The target was an N-acetyltransferase family protein from Actinoalloteichus, possibly a single domain of it. The site lay across strands bearing Tyr27, Tyr29, Glu44 and Tyr48, bordered by loops containing Asp35 and Arg50 and a helix containing Cys70.

Target sequence: MGAAPGRCHRPGAAVPRRRGRGGCRGYAYAGSWRDKPAYRHTVEDSIYVRPDRTGLGIGGALLSRLLGECARAGARRMIAVIADSGDASSTELHRRHGFTEVGRLVGVGFKHGRWWDTALWQRPLGVAGWGAGPGVGEVSRPGG

Starting 80-residue minibinder: SLFPSRPMKRKFEIVREVFAEQGSEAAIRKARELLRPEISDPEARRRFEEMLEELGKEGPELDPFAFMEQLIAFMPQVYQ

Predicted structure:
Amino acid sequence: MGAAPGRCHRPGAAVPRRRGRGGCRGYAYAGSWRDKPAYRHTVEDSIYVRPDRTGLGIGGALLSRLLGECARAGARRMIAVIADSGDASSTELHRRHGFTEVGRLVGVGFKHGRWWDTALWQRPLGVAGWGAGPGVGEVSRPGG
Amino acid sequence: SLFPSRPMKRKFEIVREVFAEQGSEAAIRKARELLRPEISDPEARRRFEEMLEELGKEGPELDPFAFMEQLIAFMPQVYQ
């Protein structure tokens, strides 16, 4: 199982709902942080919520599910790359889900006539929740 | 890899942008252009095309979020 599927926020995860035509409220997935083998355990999230559905907890639900799916797939870190454009919604979403800012690339973006920073946020996956400490759950935490 | 590469992620983003700017028919053409060649297995390529044809039947009412979700869910399994 590759990157967590871009699952819409819909009921019936195992059985598709045929009535759901046009009912998708958002999706999320994770891709490789870098393509070199050394980075195979590090992923970057992408989360898209319909503009008219923000503020309803959809982003949080998608991110929570994505975090779990990536941890089960063996990823050990998730990175969020957030343009510092003055809209704090993505930053607040990630902060609430255990991400911390670990770096800032100053002025690396240029759009709409101005320069933008890019903030780098990250969180661990599958650490404390995986087995509640050394030797509790499983013999090791293999990559999946 | 278990996760789409950065070039693959860029192709998803291009298709998403085409859908937003030019509509579903253009996005389907772009998905066929950029994503179908990444599928080496003939059976998987056939299933991909069938999926695109079914999505195309929805016409202008095709939901861009559902469209992208299906593309993204399909592709990781193909390039592993």

All structures and binding effects described here came from computation, not experiment. Each mutant was made from, and compared with, the best design so far, called the template.

The first mutant, E13Y/R16K/E58L, left predicted affinity essentially unchanged. Binder Glu13 had hydrogen bonded to target Tyr48, which the new tyrosine only grazed, while Lys16 lay against that ring as arginine had. The binder shifted, Leu58 met target Val15, and binder Lys9 lost its hydrogen bond to target Ser46. Gains and losses may have cancelled, and the starting design remained the template.

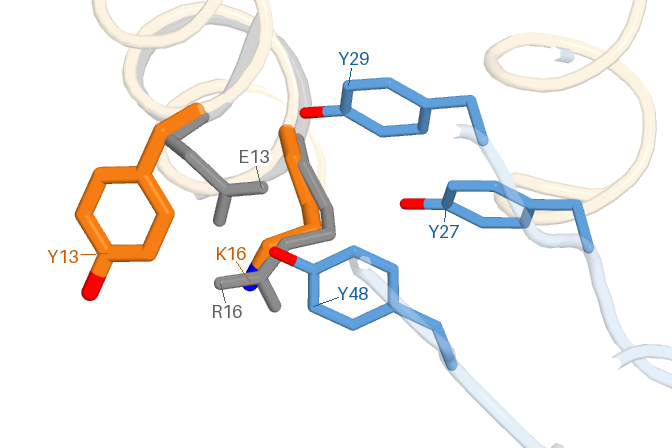
R16K and E13Y near target Tyr27, Tyr29 and Tyr48, with old side chains gray, new ones orange and target residues blue. The close-ups each come from a single predicted structure, whose polar contacts are dashed; the text goes by what most predictions agree on, which may be fewer bonds.

D63P was a far poorer predicted binder. Asp63, in a binder loop, had formed a salt bridge with target Arg50. Proline removes the charge and restricts the backbone, and either effect could have mattered, since the mutant could not be placed reliably on the target.

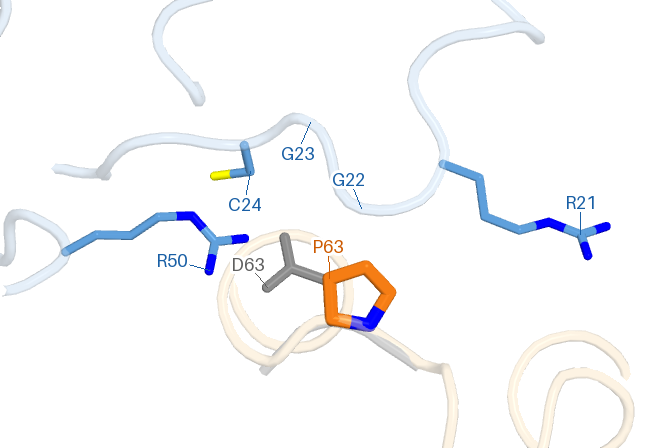
D63P, laid onto the template's pose, near target Cys24 and Arg50.

E58L/F65Q/E69Q came out far behind in the prediction, also without a dependable binding mode. Phe65, on the binder's fourth helix, had nestled among target Cys24, Tyr27 and Tyr48 through Pro51, with binder Glu69 against target Arg7, Cys8 and Tyr27. Exchanging that ring for a polar amide was a plausible cause, although the replacements were not separated.

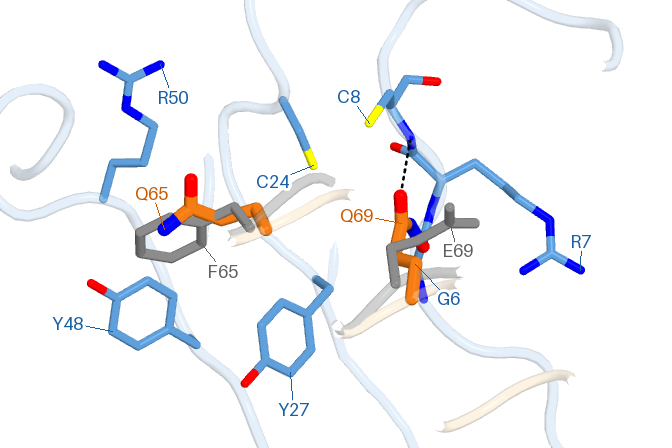
F65Q and E69Q near target Cys8, Tyr27, Tyr48 and Arg50.

F65Y was expected to bind about as well as the template. Despite a shift in pose, tyrosine kept the same target neighbors as phenylalanine, suggesting that the site accepted a hydroxyl on the ring without rewarding it. The template was retained.

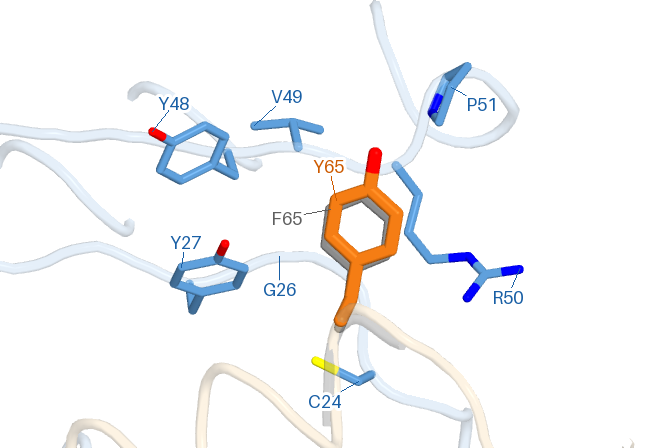
F65Y among target Cys24, Tyr27, Tyr48, Arg50 and Pro51.

With E58Y, the prediction was again level. Glu58, on the binder's third helix, had only brushed target Arg21, whereas tyrosine rested against target Val15 and Arg17 and hydrogen bonded to the Val15 backbone. These added contacts near the target's N-terminus brought no evident benefit, and the replacement was not kept.

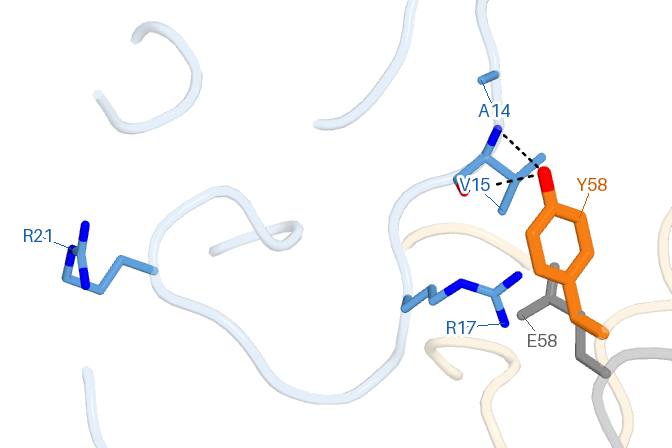
E58Y near target Val15, Arg17 and Arg21.

F65L was expected to reduce affinity. Leucine still reached target Cys24, Tyr27 and Arg50, but lost Tyr48, Val49 and Pro51 as the binder moved. Hydrophobicity alone therefore seemed insufficient at this position, where a broad, flat ring covered more of the surface.

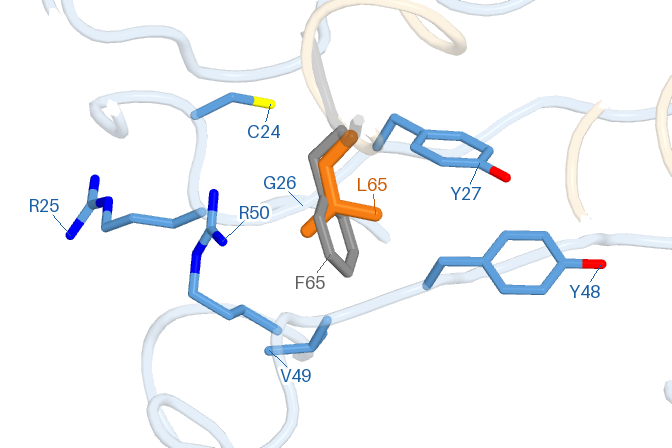
F65L near target Cys24, Tyr27, Tyr48, Val49 and Arg50.

Q80N made no appreciable difference to predicted binding. The pose shifted, but neither amide at the binder's C-terminus made a persistent contact with the target. The template stayed as it was.

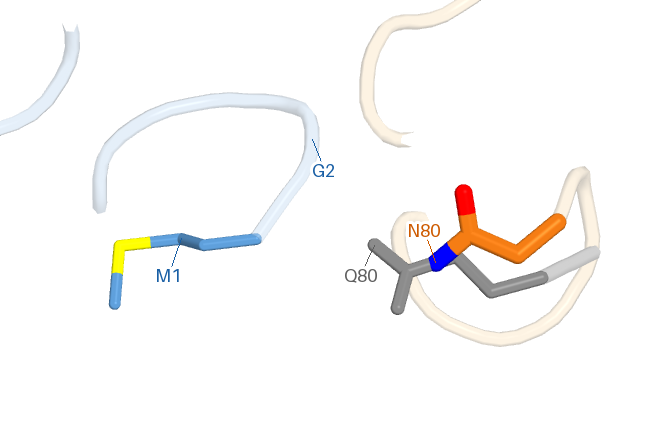
Q80N with target Met1 and Gly2.

S5N/R16Q/A73F came out behind in the prediction. Binder Asn5 gained a hydrogen bond to target Asp35, and Phe73 reached target Pro11 where alanine had made no lasting contact. However, the backbone of binder Arg6 lost its own bond to Asp35, and Gln16 gave up arginine's contact with target Tyr48. The losses may have outweighed the additions.

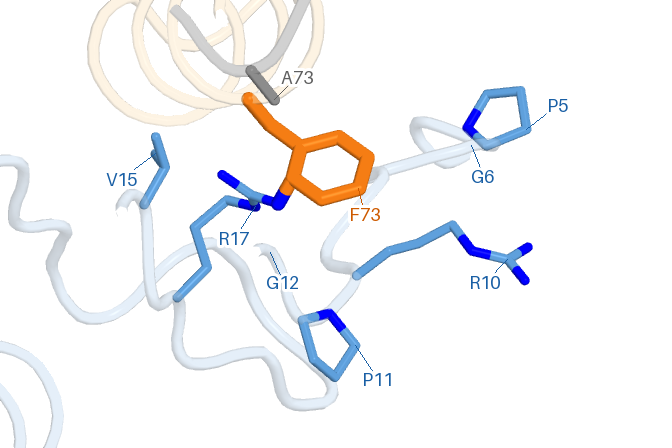
A73F near target Arg10, Pro11 and Gly12.

D63Y/F65M/A73R was a poorer predicted binder, and its placement was uncertain. It removed both the acid that paired with target Arg50 and the ring beside it, while adding a charge at binder position 73. The result agreed with earlier losses at positions 63 and 65 but could not be assigned to either.

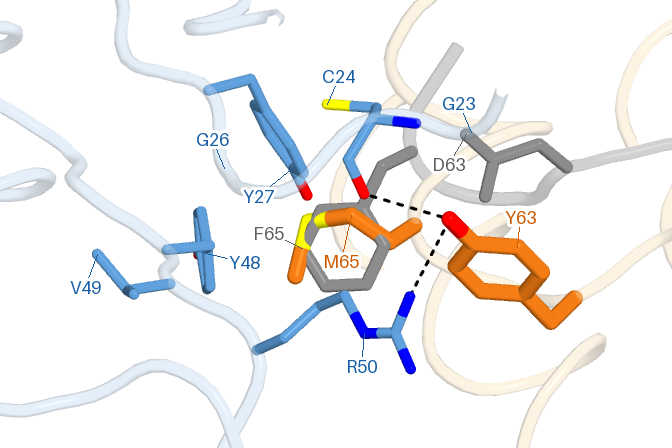
F65M and D63Y near target Cys24, Tyr27, Tyr48 and Arg50.

I28L/F65Y/I72V was expected to enhance affinity and became the template. Binder position 28 remained off the interface, Tyr65 preserved the contacts of phenylalanine, and Val72 lay against target Tyr27 and Tyr29 as isoleucine had. Binder Glu69 gained target Cys24, while binder Pro4 lost target Gly31. These small changes did not explain the gain. Because F65Y alone had been neutral, the other replacements or the combination presumably contributed.

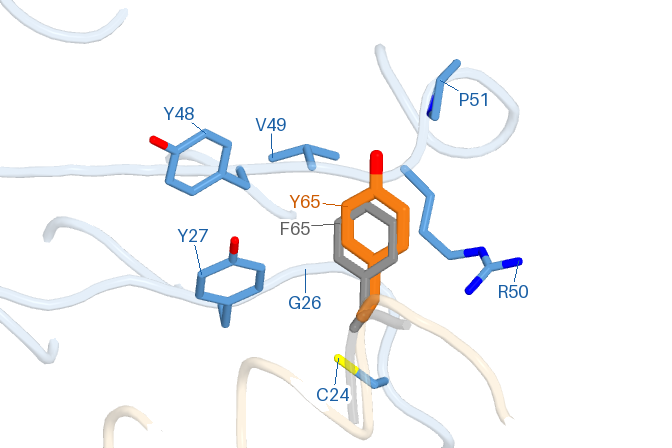
F65Y beside target Tyr27, Tyr48, Val49, Arg50 and Pro51.

S5K/E50A/Y65H fell far behind the new template in the prediction and yielded no trustworthy pose. Binder Ser5 had been marginal to the interface and binder Glu50 outside it. Suspicion thus fell on the smaller, more polar histidine ring at position 65, although its effect was not isolated.

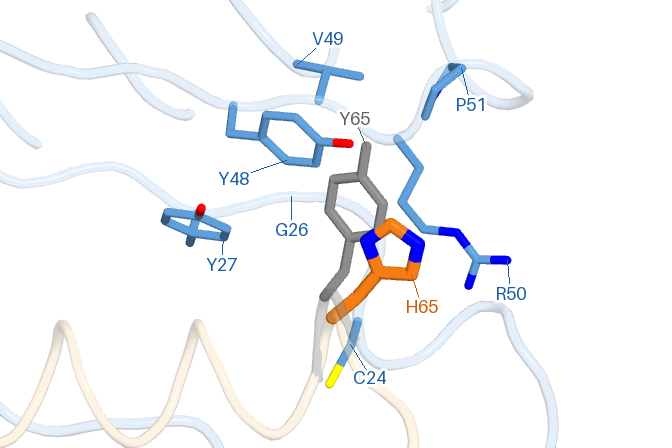
Y65H near target Cys24, Tyr27, Tyr48 and Arg50.

P76I was a better predicted binder and was carried forward. Proline, in the binder's fourth helix, had made no stable target contact, and isoleucine only skimmed target Gly2, Ala3 and Tyr29. Binder Glu69 gained target Gly6, and binder Val72 lost target Tyr27. With so little new contact, the benefit may have come from a more regular helix, since proline lacks the backbone NH used in helical hydrogen bonding.

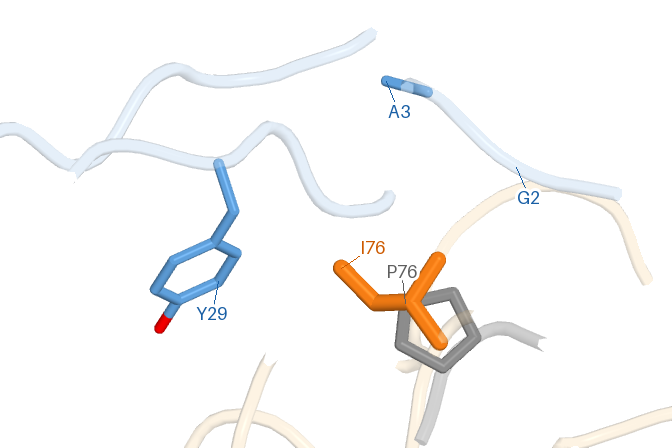
P76I near target Gly2, Ala3 and Tyr29.

L2P/P7A/E69G came out ahead in the prediction and became the next template. Binder position 2 lost its contact with target Met1, and Ala7, like proline, just grazed target Asp35. Gly69 gave up glutamate's contacts with target Gly6 through Cys8, including a hydrogen bond to the Cys8 backbone, and only brushed target Ala14 and Tyr27. Binder Pro4 regained target Gly31. The contacts offered no clear reason for the gain, but suggested that gripping the target's N-terminal segment was dispensable.

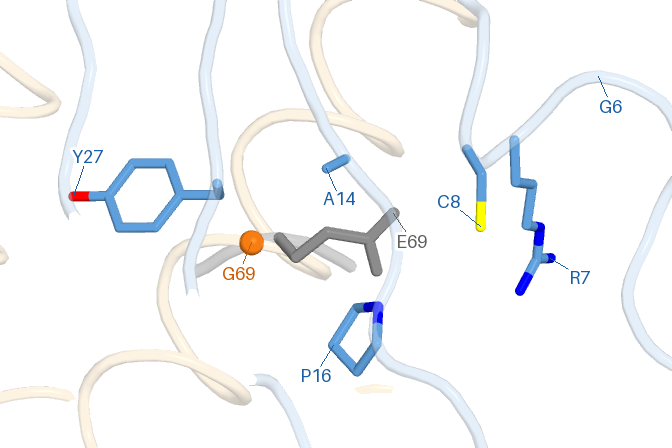
E69G near target Arg7, Cys8, Ala14 and Tyr27.

F3Y/S5N/R6D was expected to reduce affinity. Binder Tyr3 kept target Ala30, Gly31 and Val43 but lost Cys70 and Ala75, which phenylalanine had reached, while Asn5 stayed marginal. Replacing binder Arg6 removed a salt bridge to target Glu44 and a hydrogen bond to the target Trp33 backbone, and put an acid beside target Asp35. Binder Lys9 also exchanged its bond to target Ser46 for one to the Ser32 backbone. Both charge reversal and poorer nonpolar fit were plausible causes.

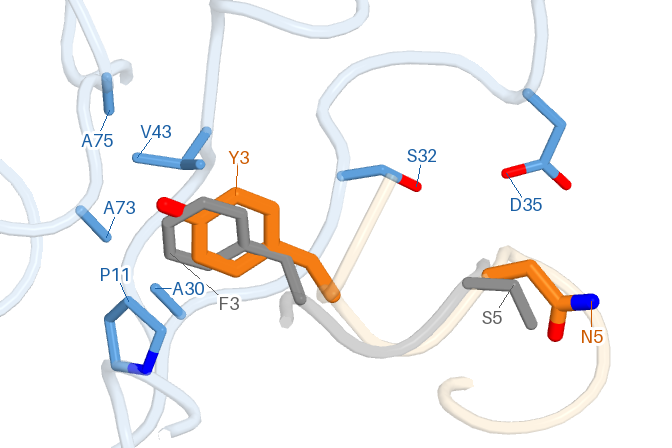
F3Y and S5N near target Ala30, Ser32, Asp35, Val43 and Ala75.

For F12L/A66S/I76M, the prediction was for a poorer binder. Leu12 still met target Tyr29, though without an aromatic ring, and Ser66 loosened alanine's contact with target Cys24. Met76 reached target Ala13 and Tyr29, whereas the template's isoleucine lay against Gly12. Contacts were also gained elsewhere, including a hydrogen bond from binder Arg16 to target Tyr48, so the decline had no obvious single source.

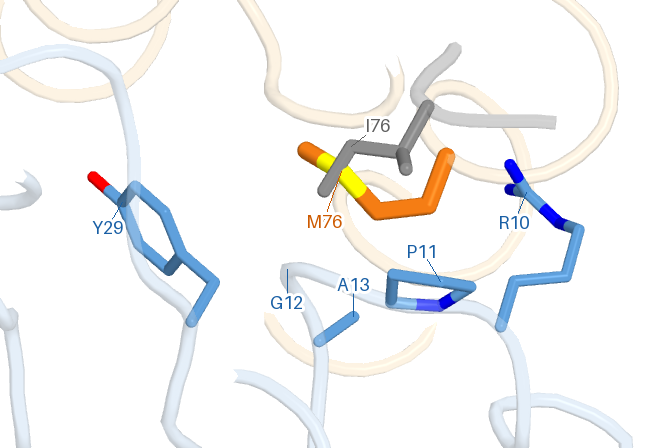
I76M near target Gly12, Ala13 and Tyr29.

F3L/R16Y/A66L was expected to reduce affinity sharply. Binder Leu3 touched target Gly31, Ser32 and Val43 but no longer Ala30, Cys70 or Ala75. Tyr16 lost arginine's contact with target Tyr48, while Leu66 stayed against target Cys24. As the pose shifted, binder Lys9 left target Tyr29 and binder Glu13 lost its hydrogen bond to Tyr48. Together, the replacements appeared to loosen the binder's N-terminal loop and first helix from the strands.

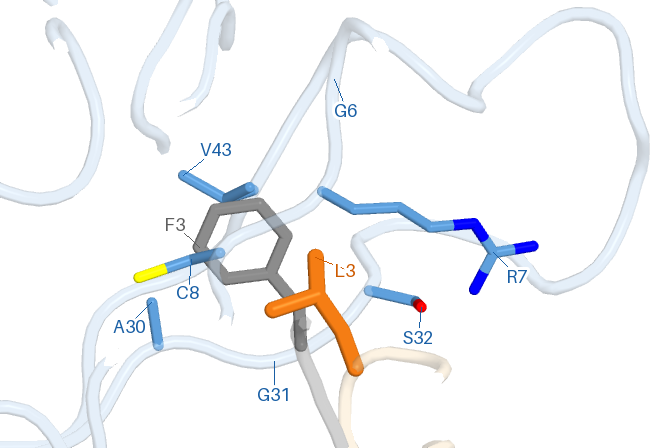
F3L near target Ala30, Gly31, Ser32 and Val43.

The best design overall carried L2P, P7A, I28L, F65Y, E69G, I72V and P76I. It was a far better predicted binder than the starting design, with a confidently modelled interface.

Final sequence: SPFPSRAMKRKFEIVREVFAEQGSEAALRKARELLRPEISDPEARRRFEEMLEELGKEGPELDPYAFMGQLVAFMIQVYQ

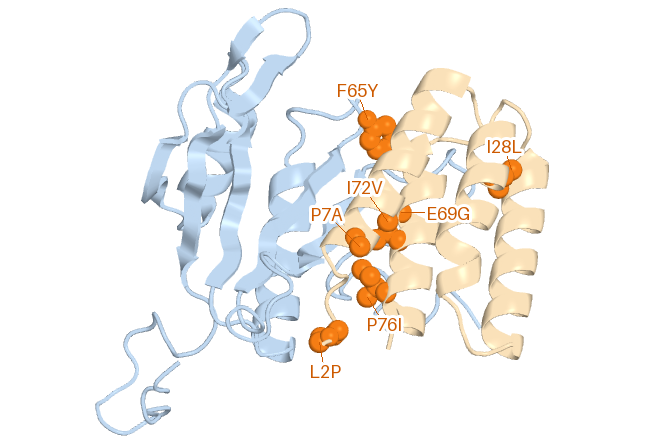
The final complex, with the target pale blue, the binder pale orange and side chains that differ from the start as orange spheres.

The predictions favored two aromatic anchors on the binder. Position 65 suited phenylalanine or tyrosine against target Tyr27 and Tyr48 through Pro51, with binder Asp63 paired to target Arg50. Position 3 appeared to suit phenylalanine, reaching from target Ala30 and Val43 to Cys70 and Ala75, although it was only varied alongside other positions. Between these anchors, the favored design kept basic Arg6 and Lys9 facing target Glu44, Glu13 and Arg16 at target Tyr48, and nonpolar Phe12, Met68 and Val72 over target Tyr27 and Tyr29. Isoleucine was preferred to proline at binder position 76.

The predictions argued against leucine at binder position 65 and proline at 63. Less directly, they disfavored polar side chains at 65, an acid at 6, and tyrosine or leucine at 3. Extra contacts with the target's N-terminal segment gave no consistent advantage, so the modelled preference was for preserving the aromatic anchors and charge pairs along the strands.